# Mutations in a minibinder designed against a YbaK-domain protein

The target is a YbaK/aminoacyl-tRNA synthetase-associated domain-containing protein from Nanoarchaeota.

Target sequence (possibly one domain of the protein): MFLSKNKDTLEDYLKRNNIPHEFILYDDVSTSEKASEIAPKEKIGKTIVFLNEKGEPIIILLRAIYRVNQKKLAKLLGFRDLRLAQPEEVKKFTGYEVGGVSPFDINHIIYIDKDLINEDDVYVGGGDKNHLLKVKMEDIVKNNKIIVIDVPKKSEVP

Starting minibinder: MSENLLVYVSREGDILILRIALPDPGESSSLSPEEVEEAFQLIKELFPSLAGIEKSRVRFQGLKTPNRRYIVAAIELTEEELQ

Structure prediction before any mutation:
């Protein structure tokens, strides 16, 4: 039985830990070209859950505009294999539903891409598919176990 | 190495470099034997491909900035380890 996490539990966590924050309602139905007005695309961070060959979660935070090169990431970290976690595995290891994963209240090491670490404010998962969370990168670092790496990225393909 | 962890990992050619943040800023960059041993064990935990590496392959040194103290560990990777 895993404890479910959502926007409300995330908000409670942030308040208990005195982390300044702003939730931003994201309505992707209304959408398309105006979504970029909600948050600068380059400052949006996504939290991706992979599993290694032993079934252990490997949690990556990087700019949403990039795609992870899973084979090179596995090689960088010394794992034989990395695969994207299935939705039920995301919930099992983080408590969040896929699409709502926040880097807070996860209780796992978070690997942060070096390209993102120097941002002042970032927009990350807000606990469900309808919210982004604006926070200081500094507060993500202070409230988690962090490894900063150069996350290998896939080449853009038109 | 206690409750909070902050490690910066980088590569300079074949050299893997870790900067492991220490909780206490201290007055100098000097490292205790205990800090060095803990850093060595952490490296092996974080990089399974290096789990069998001898301590002598790792250069450890302290780094002090105005706000923070680090253990800097440098390891020249072999061709097999670079794969």
């Amino acid at each position: 039985m895993f404890l479910s996490k959502n926007k409300d539990t995330l908000e409670d966590y942030l308040k208990r830990n005195n982390i300044p924050h702003e939730f931003i309602l994201y309505d992707d139905v209304s959408t398309s070209e105006k979504a970029s007005e909600i948050a600068p695309k380059e400052k949006i961070g996504k939290t991706i859950v992979f599993l290694n060959e032993k079934g252990e979660p490997i949690i990556i935070l990087l700019r949403a505009i990039y795609r992870v090169n899973q084979k090179k990431l596995a090689k960088l970290l010394g794992f034989r294999d990395l695969r994207l976690a299935q939705p039920e595995e995301v919930k099992k290891f983080t408590g969040y539903e896929v699409g709502g994963v926040s880097p807070f209240d996860i209780n796992h090491i978070i690997y942060i891409d070096k390209d993102l670490i120097n941002e002042d404010d970032v927009y990350v998962g807000g606990g469900d598919k309808n919210h982004l969370l604006k926070v200081k990168m500094e507060d993500i670092v202070k409230n988690n176990k962090i490894i900063v790496i150069d996350v290998p990225k896939k080449s853009e393909v038109p | 190495m206690s409750e909070n962890l902050l490690v910066y990992v980088s590569r300079e050619g074949d050299i893997l470099i870790l900067r492991i943040a220490l909780p206490d800023p201290g007055e100098s960059s000097s490292l205790s034997p205990e800090e060095v041993e803990e850093a060595f064990q952490l490296i092996k935990e974080l990089f399974p491909s290096l789990a069998g590496i001898e301590k002598s392959r790792v250069r450890f040194q302290g780094l002090k900035t105005p706000n923070r103290r680090y253990i800097v560990a440098a390891i020249e990777l072999t061709e097999e380890e670079l794969q």

All structures here are computed, and their implications for binding are predictions that no experiment has checked.

1. The first mutant carries S49P and E54K, and it ranks better than the starting design. In a loop of the binder, Ser49 only grazes the target's Gly78, whereas Pro49 rests against it. Glycine has no side chain, so a proline ring can come close to its backbone while also stiffening the binder's loop. Binder residue 54 makes no lasting contact as either glutamate or lysine. The proline is thus the likelier source of the gain, though the two are not tested apart. This mutant becomes the template, the leading design on which further mutations are made.

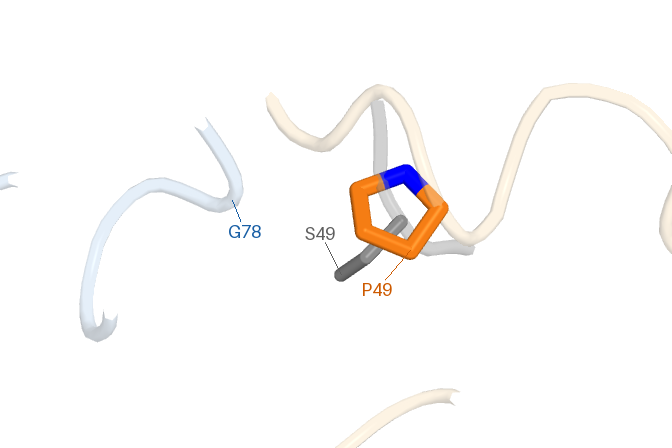
S49P beside the target's Gly78, with the old side chain in gray, the new one in orange and the target in blue. In every panel, a dashed line is a polar contact in that particular model; the text follows the consensus of the predictions, so the two can differ.

2. With N4R, L6I, R11K and P48K together, the mutant ranks far worse. In the template, the binder's Asn4 donates a hydrogen bond to the backbone of target Lys142 and leans on Asn144, while Leu6, in the first strand, lies against target Val141 and Ile146. Binder Arg11 brushes target Leu76, and binder Pro48 covers Gly78 and Phe79. The mutant has no reliable placement on the target, so its contacts cannot be read. Putting a flexible, charged lysine where a compact ring meets a phenylalanine is one plausible cost among several.

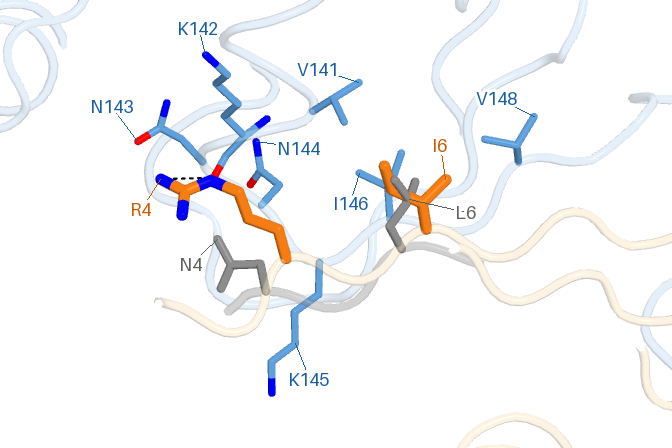
N4R and L6I, shown with target residues Val141 to Ile146 and Val148.

3. The combination of N4Y, L5F and L46F also ranks far worse, and its bound position is uncertain. The template's Leu5 touches target Ile109 and Lys145, and its backbone forms a hydrogen bond with that of Ile146. Leu46, on the binder's first helix, meets target Ile147. Both replacements for leucine remain nonpolar, but broad, rigid rings may fit poorly in spaces shaped around an aliphatic chain. Tyr4 also removes the amide that reaches the target's Lys142.

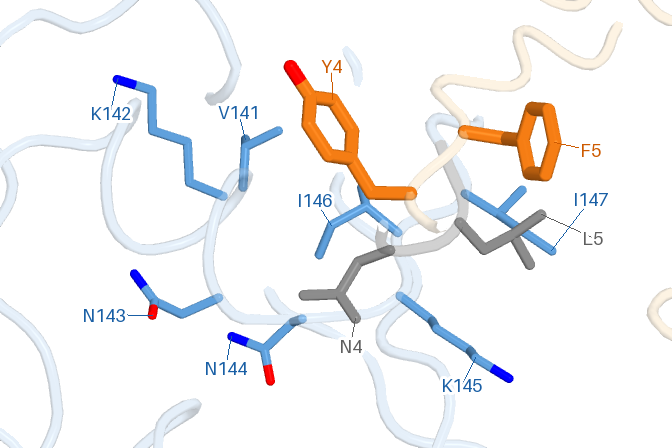
L5F and N4Y near the target segment from Val141 to Ile147.

4. Y8F paired with L63E leaves the ranking about where it was. Binder residue 8 lies against the target's Val148 whether it is tyrosine or phenylalanine, which suggests that the ring makes the contact and the hydroxyl is dispensable. Position 63, in the binder's third strand, has no persistent contact with the target before or after. Neither mutation is retained.

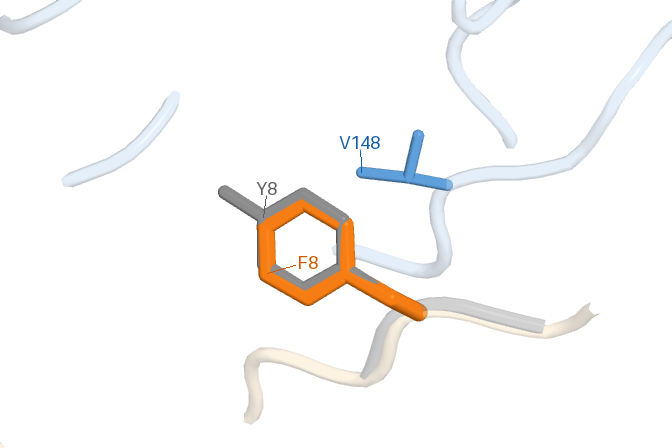
Y8F next to the target's Val148.

5. When Y8F is instead accompanied by L82M, the mutant again ranks level with the template. Phe8 preserves the contact with target Val148. Near the binder's C terminus, Met82 skims target Lys75 just as Leu82 does. These conservative exchanges leave the contacts much as they were, and the template is unchanged.

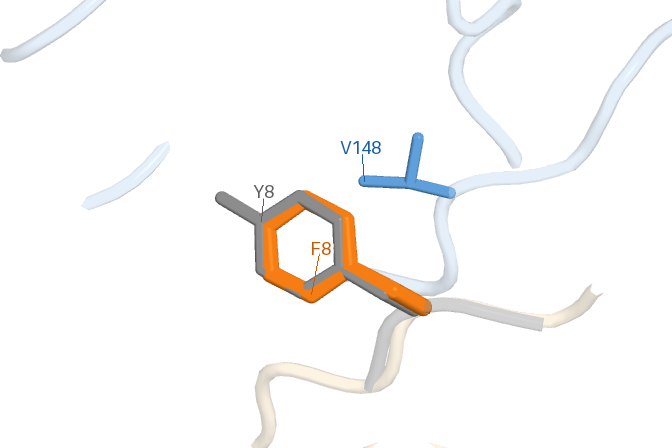
The two side chains of Y8F, with target Val148.

6. A mutant bearing L5E, V7A and F47Y ranks far worse. The template's Val7 forms backbone hydrogen bonds with target Ile146 and Val148, pairing the binder's first strand with a target strand. Alanine has the same backbone groups but favors the strand conformation less. Glu5 brings a charge to a position that adjoins the nonpolar target Ile109, and Tyr47 adds a hydroxyl to a ring that lightly touches target Leu76 and Leu77. Any of these could contribute, since the model settles on no dependable complex.

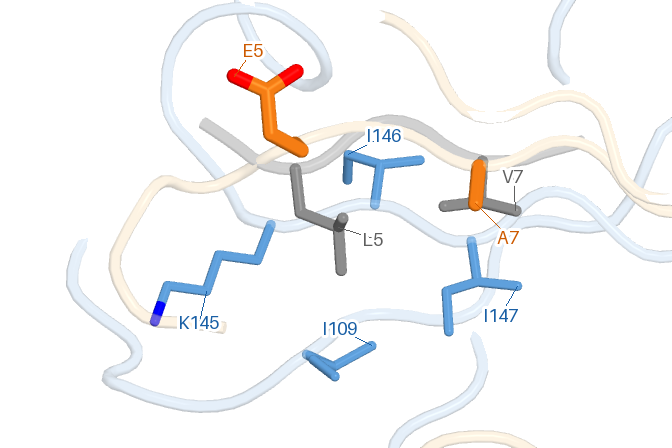
L5E and V7A laid onto the template's pose, with target Ile109 and Lys145 to Ile147.

7. E27R and S56E together make no appreciable difference to the ranking. Both positions lie in binder loops, and neither holds a contact with the target in the template or the mutant. Changes of charge at these sites appear to matter little, and they are not carried forward.

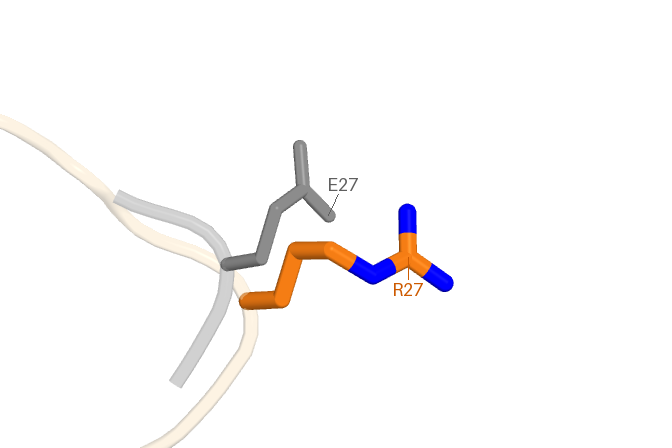
E27R, with no target residue near enough to be drawn.

8. The mutant with R11L and P48V ranks worse than the template. Leu11 gives up the faint contact that the binder's arginine has with target Leu76. Val48 still lies against target Gly78 and Phe79, so a small nonpolar residue can occupy the proline's place. Valine does not restrain the loop as proline does, however. The decline may reflect that freedom, the loss of the arginine, or both.

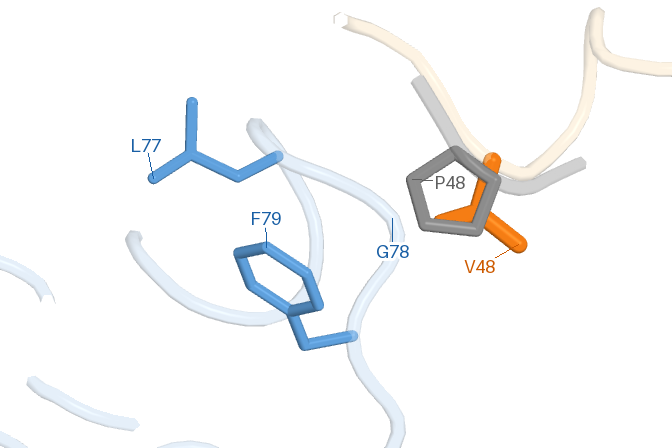
P48V beside target Leu77, Gly78 and Phe79.

9. Introducing L5I and Y8M gives a mutant that ranks far worse, with no trustworthy binding geometry. Isoleucine has the same composition as leucine but branches closer to the backbone, which could alter its fit against target Ile109 and Lys145. Methionine replaces the flat ring over target Val148 with a flexible chain. Whichever mutation is responsible, nonpolar character alone seems insufficient along this stretch of the binder.

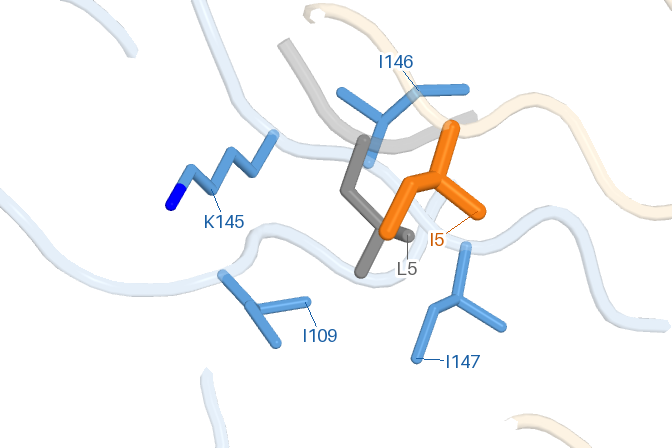
L5I among target Ile109, Lys145, Ile146 and Ile147.

10. P48Q combined with L82T ranks far worse. Gln48 abandons the proline's contacts with target Gly78 and Phe79 and makes only a glancing one with the target's Lys54. Thr82 keeps the same marginal contact with target Lys75 as leucine. The visible loss is therefore at binder position 48, where a longer, polar side chain appears to be a poor partner for the phenylalanine ring.

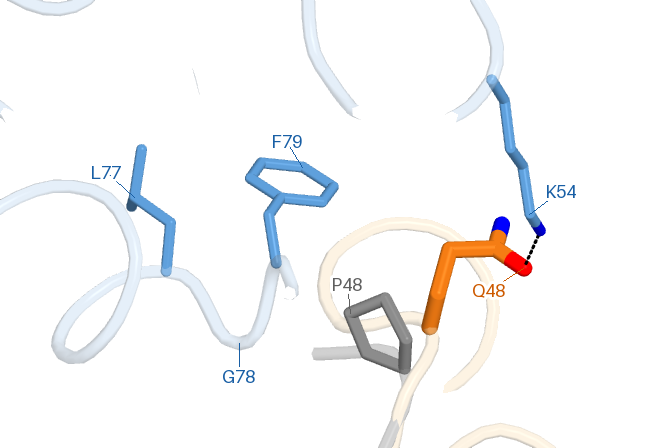
P48Q with the target's Lys54, Leu77, Gly78 and Phe79.

11. The double arginine mutant, L5R with P48R, ranks far worse and cannot be placed on the target with confidence. It alters two separate nonpolar contacts, that of binder Leu5 with target Ile109 and that of binder Pro48 with target Phe79. Arginine is costly to remove from water, and at position 5 it would also stand near the like charge of target Lys145. The result agrees with the earlier mutants at both positions without distinguishing between them.

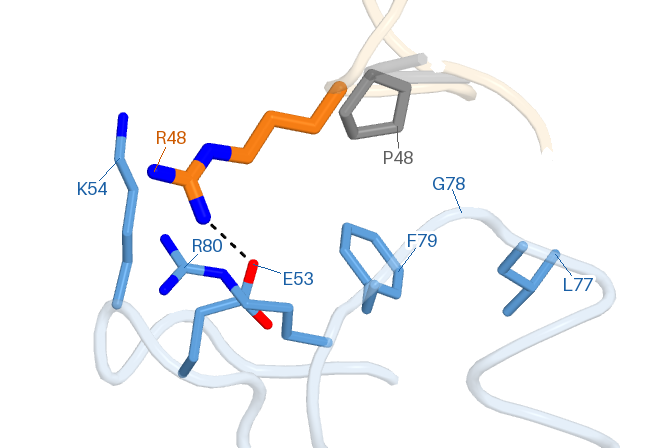
P48R near target Glu53, Lys54 and Leu77 to Arg80.

12. For V7Y with L82Q, the ranking is far worse. The model yields no convincing complex, but the template offers a possible explanation. Its Val7 sits in the middle of the strand pairing with target Ile146 and Val148, where a much larger tyrosine could hold the two backbones apart. Binder position 82 has only a slight contact with target Lys75 and tolerates methionine, making it the less likely cause.

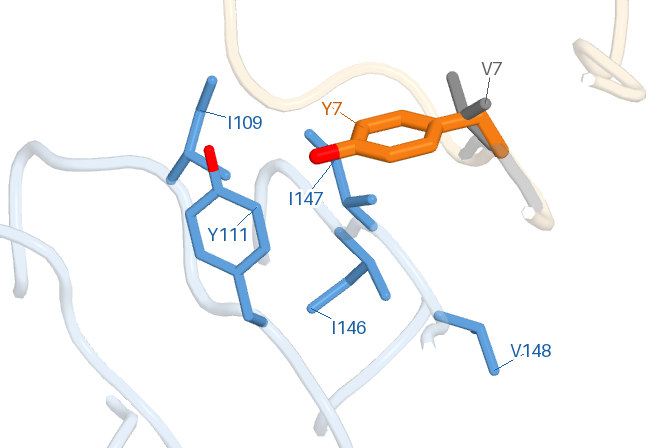
V7Y superimposed on the template's pose, with target Ile109, Tyr111 and Ile146 to Val148.

13. The mutant carrying S2A, Y8F, F40H and I75V ranks better and becomes the template. Phe8 continues to rest on target Val148, while binder positions 2, 40 and 75 have no regular contact with the target in either form. The hydrogen bond from binder Asn4 to the backbone of target Lys142 disappears, so it is evidently not essential in the model. The contacts do not explain the improvement. Y8F appears in two earlier mutants without a gain, and an indirect effect of the other mutations is possible.

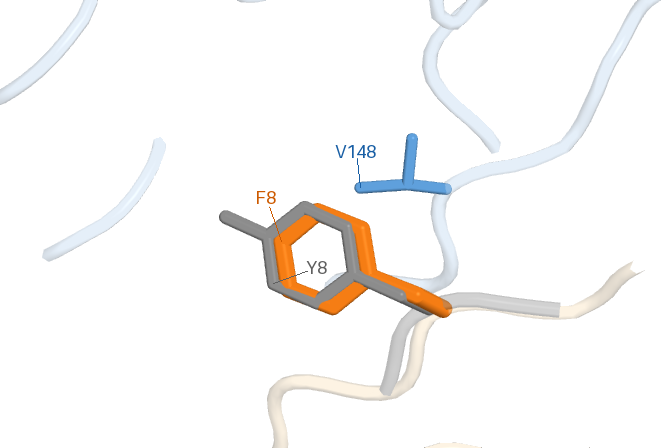
Y8F at the target's Val148.

14. Three adjacent mutations, L5M, L6F and V7A, produce a mutant that ranks far worse and lacks a well-defined bound position. In the template, these residues provide backbone hydrogen bonds to target Ile146 and Val148 and side-chain contacts with Ile109, Val141, Lys145 and Ile146. The mutant is more flexible at position 5, bulkier at 6 and smaller at 7. As in mutant 9, the likely lesson is that shape matters even when every residue stays nonpolar.

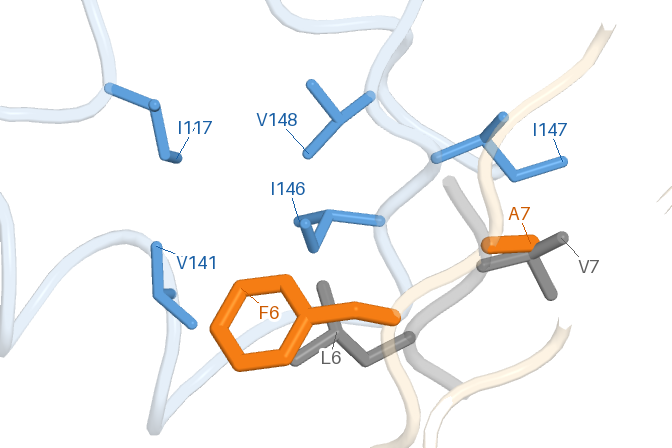
L6F and V7A with target Ile117, Val141 and Ile146 to Val148.

15. With V9I, I17T and L82M, the mutant ranks better and replaces the template. Ile9 keeps valine's backbone hydrogen bond to target Val148 and adds a side-chain contact with Ile147. Isoleucine retains the branching that suits a strand, and its extra carbon plausibly supplies the reach. Thr17, like the isoleucine before it, stays clear of the target, and Met82 no longer brushes target Lys75. Elsewhere, binder Arg11 settles against target Leu76, and binder Phe47 and Pro48 gain contact with target Gly78. V9I is the most direct explanation, but it is not tested alone.

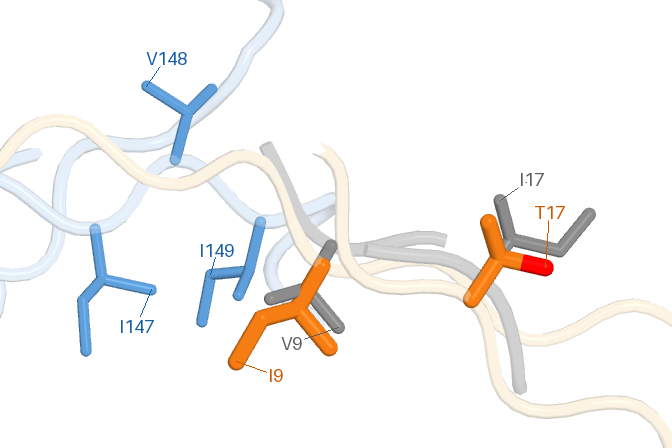
V9I and I17T, shown with target Ile147, Val148 and Ile149.

16. L5R, F8R and F47L in one mutant rank far worse than the template, and no credible arrangement with the target emerges. Two arginines replace the nonpolar binder side chains that meet target Ile109 and Val148. Leu47 removes the aromatic ring that now lies along target Leu77 and Gly78. Three points of contact change at once, so the loss cannot be assigned to any one of them.

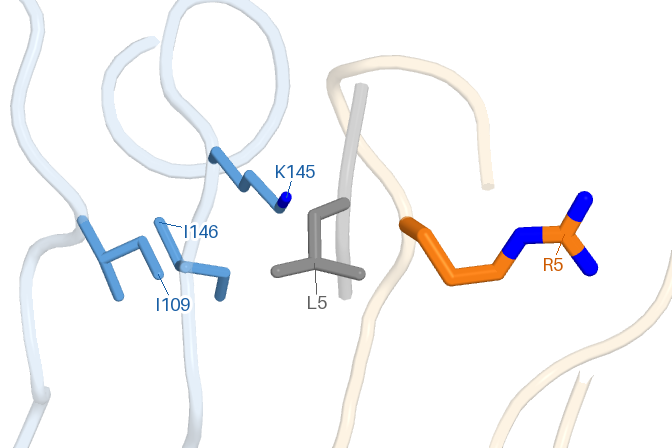
L5R beside target Ile109, Lys145 and Ile146.

17. The mutant with A2L, E3D and F47L ranks far worse. At the binder's N terminus, Leu2 picks up a slight contact with target Lys145 while Asp3 loses one. The larger change is in the loop after the first helix: Leu47 only grazes target Leu77 and no longer reaches Gly78, and the neighboring Pro48 loses Gly78 as well. This suggests that the phenylalanine both covers the target surface and helps position the loop, although the other two mutations may share in the decline.

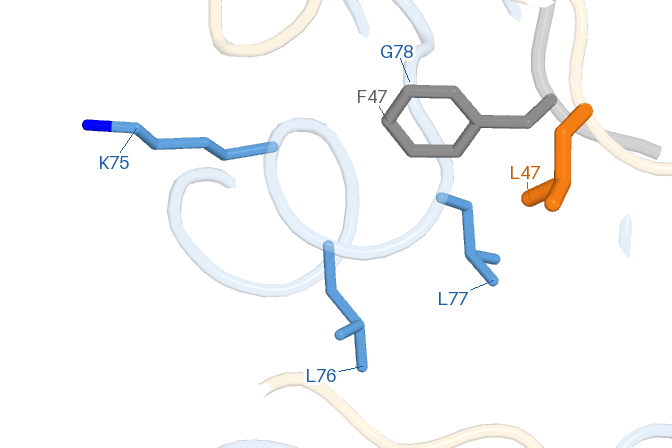
F47L alongside target Lys75 to Gly78.

The best design overall is mutant 15, which ranks far better than the starting minibinder and has a confidently predicted interface. It carries S49P and E54K from mutant 1; S2A, Y8F, F40H and I75V from mutant 13; and its own V9I, I17T and L82M.

Final sequence: MAENLLVFISREGDILTLRIALPDPGESSSLSPEEVEEAHQLIKELFPPLAGIKKSRVRFQGLKTPNRRYIVAAVELTEEEMQ

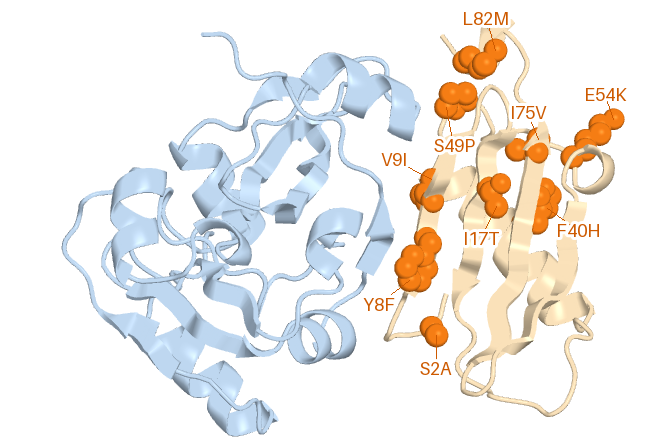
The whole final complex, with the target in pale blue, the binder in pale orange and the side chains that differ from the start as orange spheres.

The predictions favor a binder that engages two neighboring parts of this target. The first is the strand around target Ile146 to Val148, to which binder residues 5, 7 and 9 make backbone hydrogen bonds. The preferred side chains are nonpolar and specific in shape: Leu5 against Ile109 and Lys145, Leu6 against Val141 and Ile146, a compact Val7, an aromatic ring at position 8 over Val148, and Ile9 joining Leu46 against Ile147.

The second is the target's helix end and loop from Lys75 to Phe79. Here the models favor binder Phe47 along Leu77 and Gly78, the rigid rings of Pro48 and Pro49 close to Gly78, and Pro48 against Phe79. In the final design, binder Arg11 also lies against Leu76 and forms a hydrogen bond to the backbone of Lys75.

The predictions argue against charged or polar residues at binder positions 5 and 48, changes of size or branching at 5 to 7, and replacement of the aromatic rings at 8 and 47 with nonaromatic side chains. Because every mutant combines mutations, these preferences rest on recurring patterns, and no single substitution is established as the cause.